User: The target is pyruvate kinase from Haemophilus, possibly just one domain of it, and the binder is an antibody Fv.

Target sequence: MPKQPELQEKIEAIKEELVLSKDPKVLIKLGELEKDKSKAKKYFGDACDLRSQEGCDKYREINQKQDTNK

Starting design: VH: EVQLVQSGAEVKKPGSSVKVSCKASGYTFTDSAISWVRQAPGQGLEWMGVINPEDGKTNYAQKFQGRVTITADESTSTAYMELSSLRSEDTAVYYCARHYNDDPIRFAYWGQGTLVTVSS VL: NFMLTQPHSVSESPGKTVTISCTRSSGSSFGYFLQWYQQRPGSAPTTVIYEVDQRPSGVPDRFSGSIDSSSNSASLTISGLKTEDEADYYCQSYLHIASITVFGGGTKLTVL

In silico complex, binder last:
Amino acid sequence: MPKQPELQEKIEAIKEELVLSKDPKVLIKLGELEKDKSKAKKYFGDACDLRSQEGCDKYREINQKQDTNK
Amino acid sequence: EVQLVQSGAEVKKPGSSVKVSCKASGYTFTDSAISWVRQAPGQGLEWMGVINPEDGKTNYAQKFQGRVTITADESTSTAYMELSSLRSEDTAVYYCARHYNDDPIRFAYWGQGTLVTVSS
Amino acid sequence: NFMLTQPHSVSESPGKTVTISCTRSSGSSFGYFLQWYQQRPGSAPTTVIYEVDQRPSGVPDRFSGSIDSSSNSASLTISGLKTEDEADYYCQSYLHIASITVFGGGTKLTVL
Repeated sequence: MPKQPELQEKIEAIKEELVLSKDPKVLIKLGELEKDKSKAKKYFGDACDLRSQEGCDKYREINQKQDTNK
Repeated sequence: EVQLVQSGAEVKKPGSSVKVSCKASGYTFTDSAISWVRQAPGQGLEWMGVINPEDGKTNYAQKFQGRVTITADESTSTAYMELSSLRSEDTAVYYCARHYNDDPIRFAYWGQGTLVTVSS
Repeated sequence: NFMLTQPHSVSESPGKTVTISCTRSSGSSFGYFLQWYQQRPGSAPTTVIYEVDQRPSGVPDRFSGSIDSSSNSASLTISGLKTEDEADYYCQSYLHIASITVFGGGTKLTVL
């Protein structure tokens, strides 16, 4: 059974490899799985830069929810 | 009301450094990032960099990387921009700008600007 | 990185309509992340449009924004021009991958 820090390091390495693919579909999936809103926005924004309309839309959705909380 | 009050105008010689302050009030200082934007006489707006006061992280425009340092002091609600190795081309009005809430993109409030003149 | 290109100047008569363009160089999409700022002489900029087409409270509805996704171009349109609209106008966007802000070169609007 791997220790928590070692497992987390492996997960982050896989995420880094997936980001290097420069695939907007992969970036969308990473954003959908991400619990930290700031990290999720980053994945969706990166997808938007790569011309994914879904990435642009999902970024905006998170931003608008944060505005209503303030 | 949100206010960003900047330090006064400065006259500097080439090769020196300048440090401009931006005191924030009317909101919780760590809720929003602060950017620095400059404008040379008769020219456009040029983004220099940003600090997130919550964690102190910065990001700088490539043009200024290595010459600009942006810091924040939470206890005084003040952001600072220091630009080193000054040249005459650095003569400009320097603005601080508060981002809208936690948005990394939108600017909501601007300081009054600080004129920095670099002359020999 | 990308650049935002604006015309250097535009002019039009009071009561008429003007459009100021903002064209992104290749590489990235505007998405919804395009703002317009107005700067009067001697003053700091103020927001007139955010997120492509949204007006902050207090900005008259004669200010409008749009985006043409097919040409990577955004527009600020000011109808019913008034002399107080004479100012510099800047578009601004963001590159998410590099976490950087980009301003257009600015457009001087003259109301004749």

What is the site like?

Advisor: It is mostly helical and rich in charges, with Gly45, Cys48, Cys56 and Tyr59 offering packing surface among them. All structures and binding outcomes here are computed predictions, with nothing measured experimentally. Binder residues carry H: or L: for the heavy or light chain, target residues have no prefix, and numbering is sequential along each chain.

User: What does L:His96Val do in the first round?

Advisor: It is predicted to diminish binding, so the start remains the working design. In CDR-L3, histidine lies against Gly45, Asp49 and Tyr59, with backbone hydrogen bonds to Lys42 and Asp49. Valine still packs locally but loses Tyr59 and the bond to Lys42, suggesting that a short, branched side chain fits poorly.

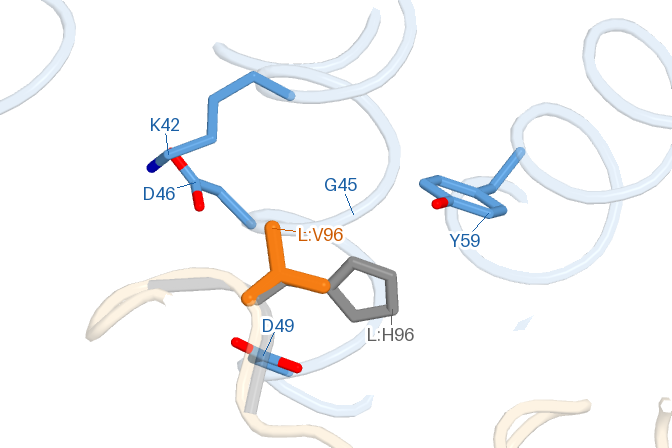
L:His96Val, with the old side chain gray, the new one orange, and target Lys42, Gly45, Asp46, Asp49 and Tyr59 blue. Dashes in these pictures mark polar contacts in a single prediction; only those that persist from model to model count as bonds in the text.

User: And H:Asn101Phe?

Advisor: Predicted binding is improved, and the change is carried forward. This CDR-H3 asparagine has no stable contact, whereas phenylalanine rests on Lys70, plausibly along its hydrocarbon stem. The gain may also be indirect: H:Asp102 adds hydrogen bonds to Ser38 and Lys41, and H:Arg106 a salt bridge to Asp67, although H:Asp103 loses its bond to Asn63.

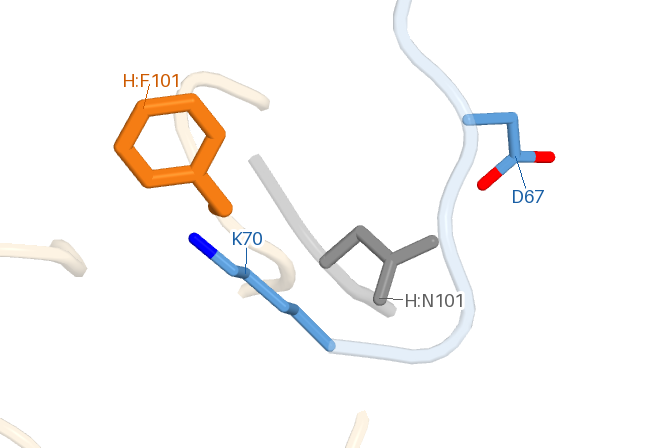
H:Asn101Phe with target Asp67 and Lys70.

User: What about H:Arg98Glu with L:Ser29Glu?

Advisor: That is a large predicted loss, and neither is kept. Beforehand, H:Arg98 has no lasting target contact and L:Ser29 only grazes Arg51. Afterwards the binder cannot be placed reliably, so contacts offer no explanation. Reversing a charge at the base of CDR-H3 might disturb that loop.

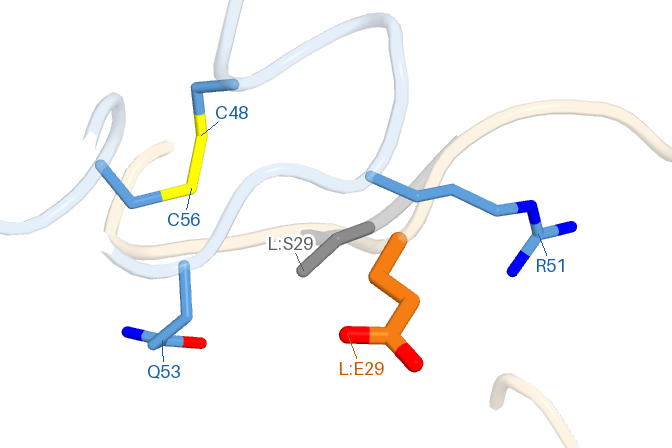
L:Ser29Glu with target Cys48, Arg51, Gln53 and Cys56.

User: How about H:Arg98Leu with H:Asp102Trp?

Advisor: Computed binding goes down, so the working design stands. H:Leu98, like the arginine, makes no steady contact. H:Trp102 keeps the backbone bond to Lys41 but gives up aspartate's salt bridge to it and hydrogen bonds to Ser38 and Gln66. L:Glu51 also ends up near the like-charged Asp67. The lost polar contacts are a plausible cause, though either change could contribute.

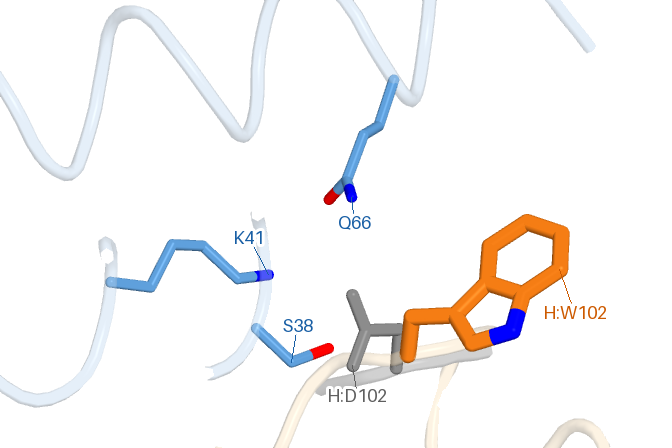
H:Asp102Trp with target Ser38, Lys41 and Gln66.

User: What comes of L:Gly31His with L:Tyr94Asn?

Advisor: The pair is predicted to bind far worse and is dropped. The CDR-L1 glycine brushes Cys48 and Cys56, and the CDR-L3 tyrosine brushes Asp49. Histidine may crowd the site, or tyrosine may support its loop, but the variant has no dependable pose to check this against.

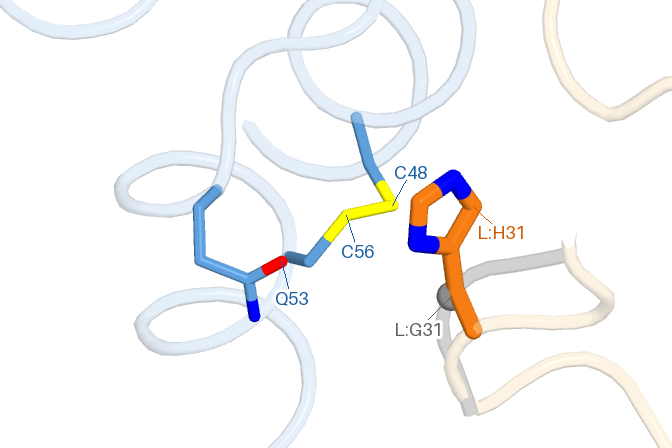
L:Gly31His with target Cys48, Gln53 and Cys56.

User: And H:Arg106Asn with L:His96Asn?

Advisor: Predicted binding is essentially unchanged, and neither is adopted. H:Asn106 loses the Asp67 salt bridge and only skims Asn63. L:Asn96 stops packing against Asp49 and Tyr59, yet keeps histidine's backbone bonds and adds hydrogen bonds to Asp46 and the Lys42 backbone. Gains and losses may cancel.

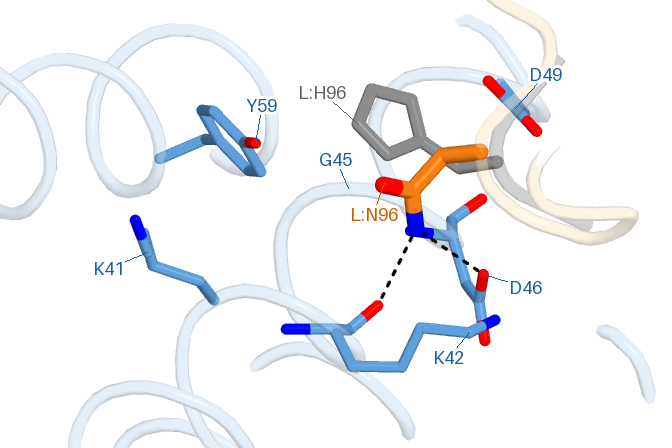
L:His96Asn with target Lys42, Gly45, Asp46, Asp49 and Tyr59.

User: What happens with L:Gly31Ala and L:Tyr32Phe?

Advisor: Computed binding falls sharply, so both are discarded. Phenylalanine still lies on Cys56 and Arg60 but, lacking the hydroxyl, loses tyrosine's hydrogen bond to Asp57, along with the packing there. Alanine loses glycine's faint contacts. The H:Arg106 salt bridge and the L:Ile97 backbone bond to Asp46 also go, so the hydroxyl may be only part of the cause.

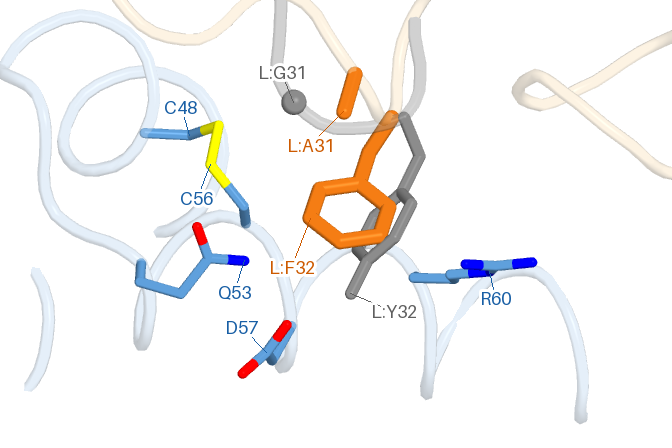
L:Tyr32Phe and L:Gly31Ala with target Cys48, Cys56, Asp57 and Arg60.

User: What about L:Phe33Ile with L:His96Glu?

Advisor: Predicted binding is greatly reduced, and the working design stays. Both original rings meet Tyr59, and L:Phe33 also covers Cys48. The variant's placement is uncertain, but removing the rings and bringing an acid near Asp46 and Asp49 could cost packing and add repulsion.

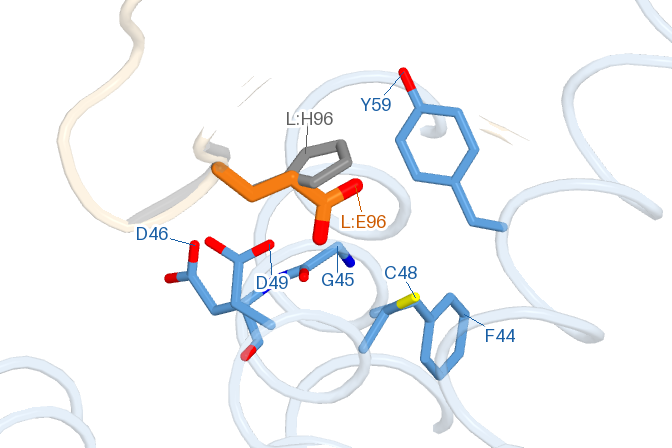
L:His96Glu laid onto the earlier design's pose, with target Gly45, Asp46, Asp49 and Tyr59.

User: And L:Phe33Tyr with L:His96Asn?

Advisor: This round is a predicted loss and is set aside. Tyrosine keeps the contacts with Cys48 and Tyr59, while asparagine again trades packing for hydrogen bonds. L:Ile97 gains a backbone bond to Lys42, but H:Asp102 loses its Lys41 salt bridge. Since L:Asn96 is tolerated in another pairing, the added hydroxyl is a suspect, though it is not tested alone.

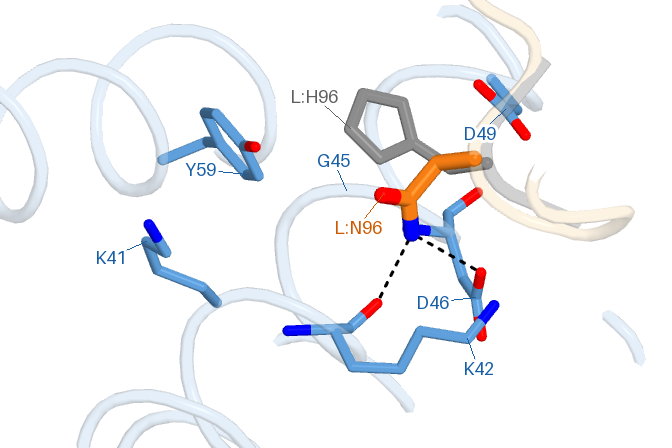
L:His96Asn with target Lys41, Lys42, Asp46, Asp49 and Tyr59.

User: What does H:Tyr100Pro do?

Advisor: Computed binding stays about level, and the change is not taken up. The CDR-H3 tyrosine leans on Lys70, whereas proline hardly reaches Thr68 and Lys70, and the H:Arg106 salt bridge to Asp67 disappears. Neither lost contact seems essential.

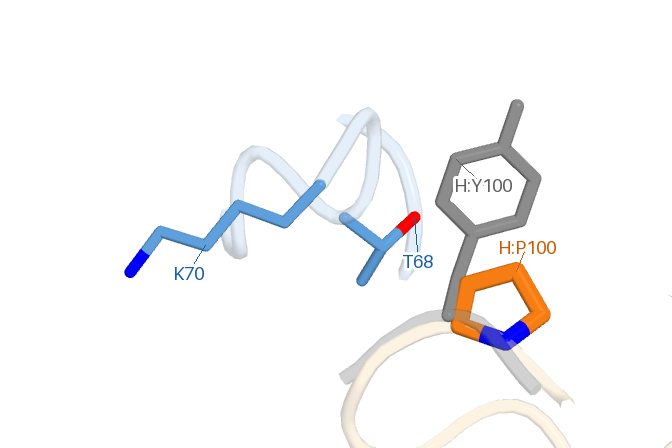
H:Tyr100Pro with target Thr68 and Lys70.

User: How do H:Phe101Asn and L:Ile97Leu fare?

Advisor: They are predicted to boost binding, and both enter the working design. H:Asn101 retains little contact with Lys70, H:Asp102 loses its Ser38 and backbone Lys41 hydrogen bonds, and L:Glu51 loses its bond to Asn63. Leucine, like isoleucine, sits against Asp46, Asp49 and Leu50, with backbone bonds to the aspartates.

With H:Asn101 restored, only L:Leu97 differs from the start, so it accounts for the predicted gain over that design. Branching farther from the backbone may fit better, but the contacts do not show why.

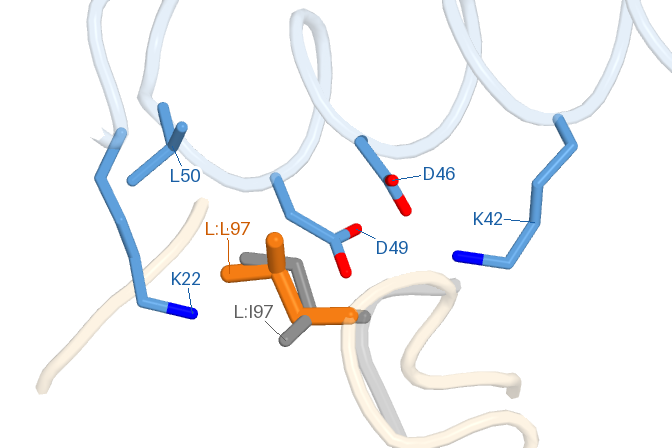
L:Ile97Leu with target Lys42, Asp46, Asp49 and Leu50.

User: What about H:Tyr100Pro with H:Ile105Thr?

Advisor: Computed binding goes up, and both are kept. Proline gives up tyrosine's now faint contacts with Asp67 and Lys70, while threonine meets Tyr59 as isoleucine does. H:Asp102 regains its Ser38 contacts and backbone bond to Lys41, perhaps because CDR-H3 settles differently. Proline's earlier neutral result points toward threonine or the combination, but it comes from a different working design.

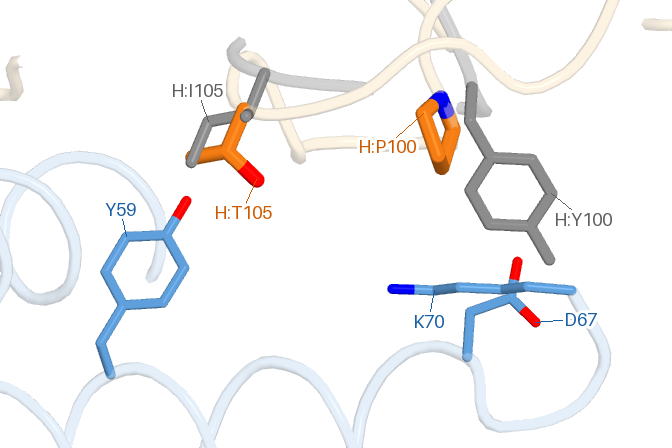
H:Tyr100Pro and H:Ile105Thr with target Tyr59, Asp67 and Lys70.

User: And L:Pro56Trp?

Advisor: Predicted binding is about the same, so proline stays. In CDR-L2 it just reaches Lys70, while tryptophan rests on Asn69. Extra packing at this end of the target appears to add little.

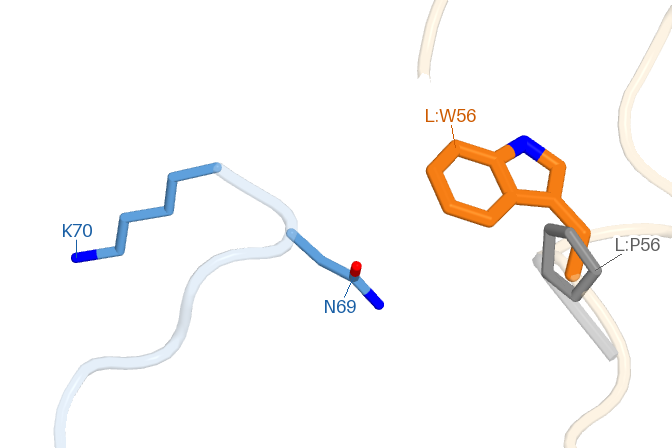
L:Pro56Trp with target Asn69 and Lys70.

User: What follows from L:Tyr32Pro with L:Val52Gly?

Advisor: The variant is predicted to bind worse and is not kept. Proline holds on to Cys56 and Arg60 but loses Asp57, and neither L:Val52 nor its replacement steadily touches the target. L:Ser28 gains contacts with Asp49 and L:Ser29 with Arg51, while H:Asp102 stops packing against Ser38. The new CDR-L1 contacts may partly cushion the loss of Asp57.

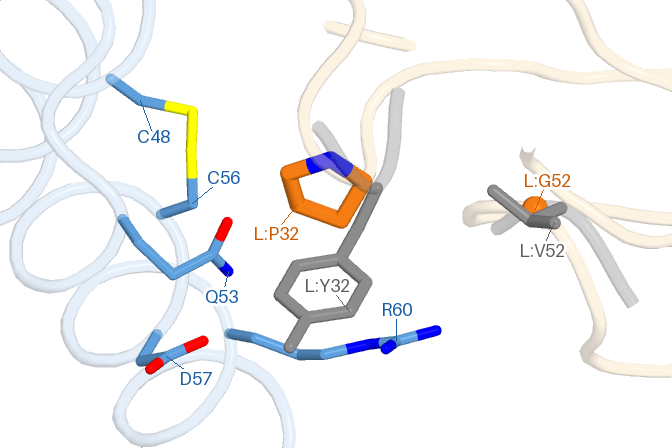
L:Tyr32Pro and L:Val52Gly with target Cys56, Asp57 and Arg60.

User: What does L:Tyr32Arg do?

Advisor: It brings a large predicted loss, so tyrosine stays. No trustworthy pose replaces the ring's contacts with Cys56, Asp57 and Arg60. Arginine could in principle pair with Asp57, but it lacks the aromatic ring and may be repelled by Arg60.

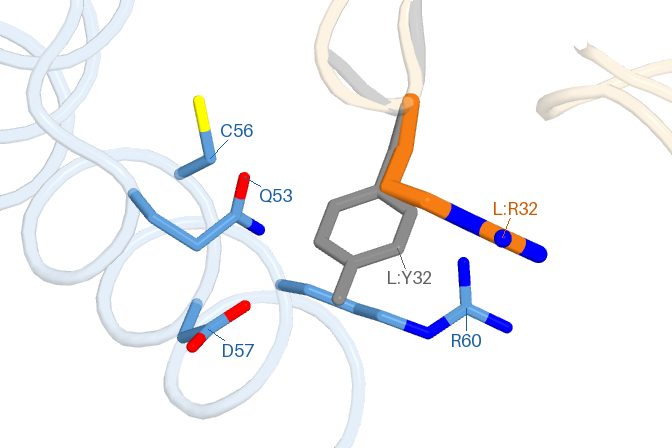
L:Tyr32Arg with target Gln53, Cys56, Asp57 and Arg60.

User: Which design comes out best overall?

Advisor: The one carrying H:Tyr100Pro, H:Ile105Thr and L:Ile97Leu. It is predicted to bind far better than the start, with a confidently modelled interface.

Final design: VH: EVQLVQSGAEVKKPGSSVKVSCKASGYTFTDSAISWVRQAPGQGLEWMGVINPEDGKTNYAQKFQGRVTITADESTSTAYMELSSLRSEDTAVYYCARHPNDDPTRFAYWGQGTLVTVSS VL: NFMLTQPHSVSESPGKTVTISCTRSSGSSFGYFLQWYQQRPGSAPTTVIYEVDQRPSGVPDRFSGSIDSSSNSASLTISGLKTEDEADYYCQSYLHLASITVFGGGTKLTVL

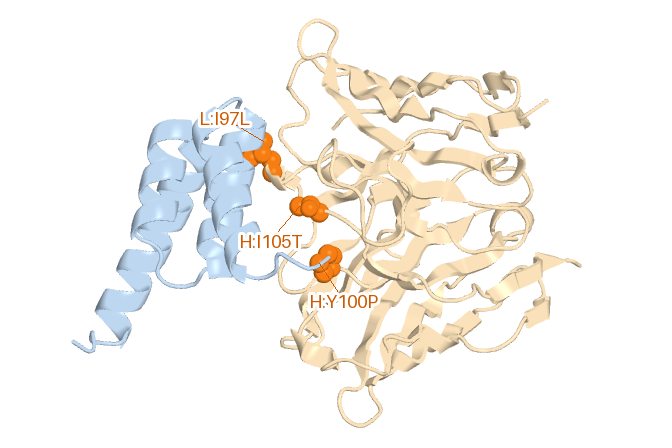
The whole final complex, with the target pale blue, the binder pale orange and side chains that differ from the start as orange spheres.

User: What does this target want from a binder?

Advisor: The predictions favor light-chain loops fitted closely to the helical surface. In CDR-L1, that means tyrosine at L:32, packing on Cys56 and Arg60 and bonding to Asp57, and phenylalanine at L:33 against Cys48 and Tyr59. In CDR-L3, they favor histidine at L:96, with asparagine possibly tolerated, and leucine at L:97, together making backbone bonds to Lys42, Asp46 and Asp49. L:Glu51 pairs with Arg60, though it is never varied.

In CDR-H3, they favor aspartate at H:102, facing Ser38, Lys41 and Gln66, and threonine at H:105 on Tyr59, combined with proline at H:100.

They argue against arginine at L:32 and valine at L:96. On the less certain evidence of paired changes, they also disfavor giving up the Asp57 hydrogen bond, enlarging L:Gly31, putting an acid at L:96, and replacing L:Phe33, H:Arg98 or H:Asp102.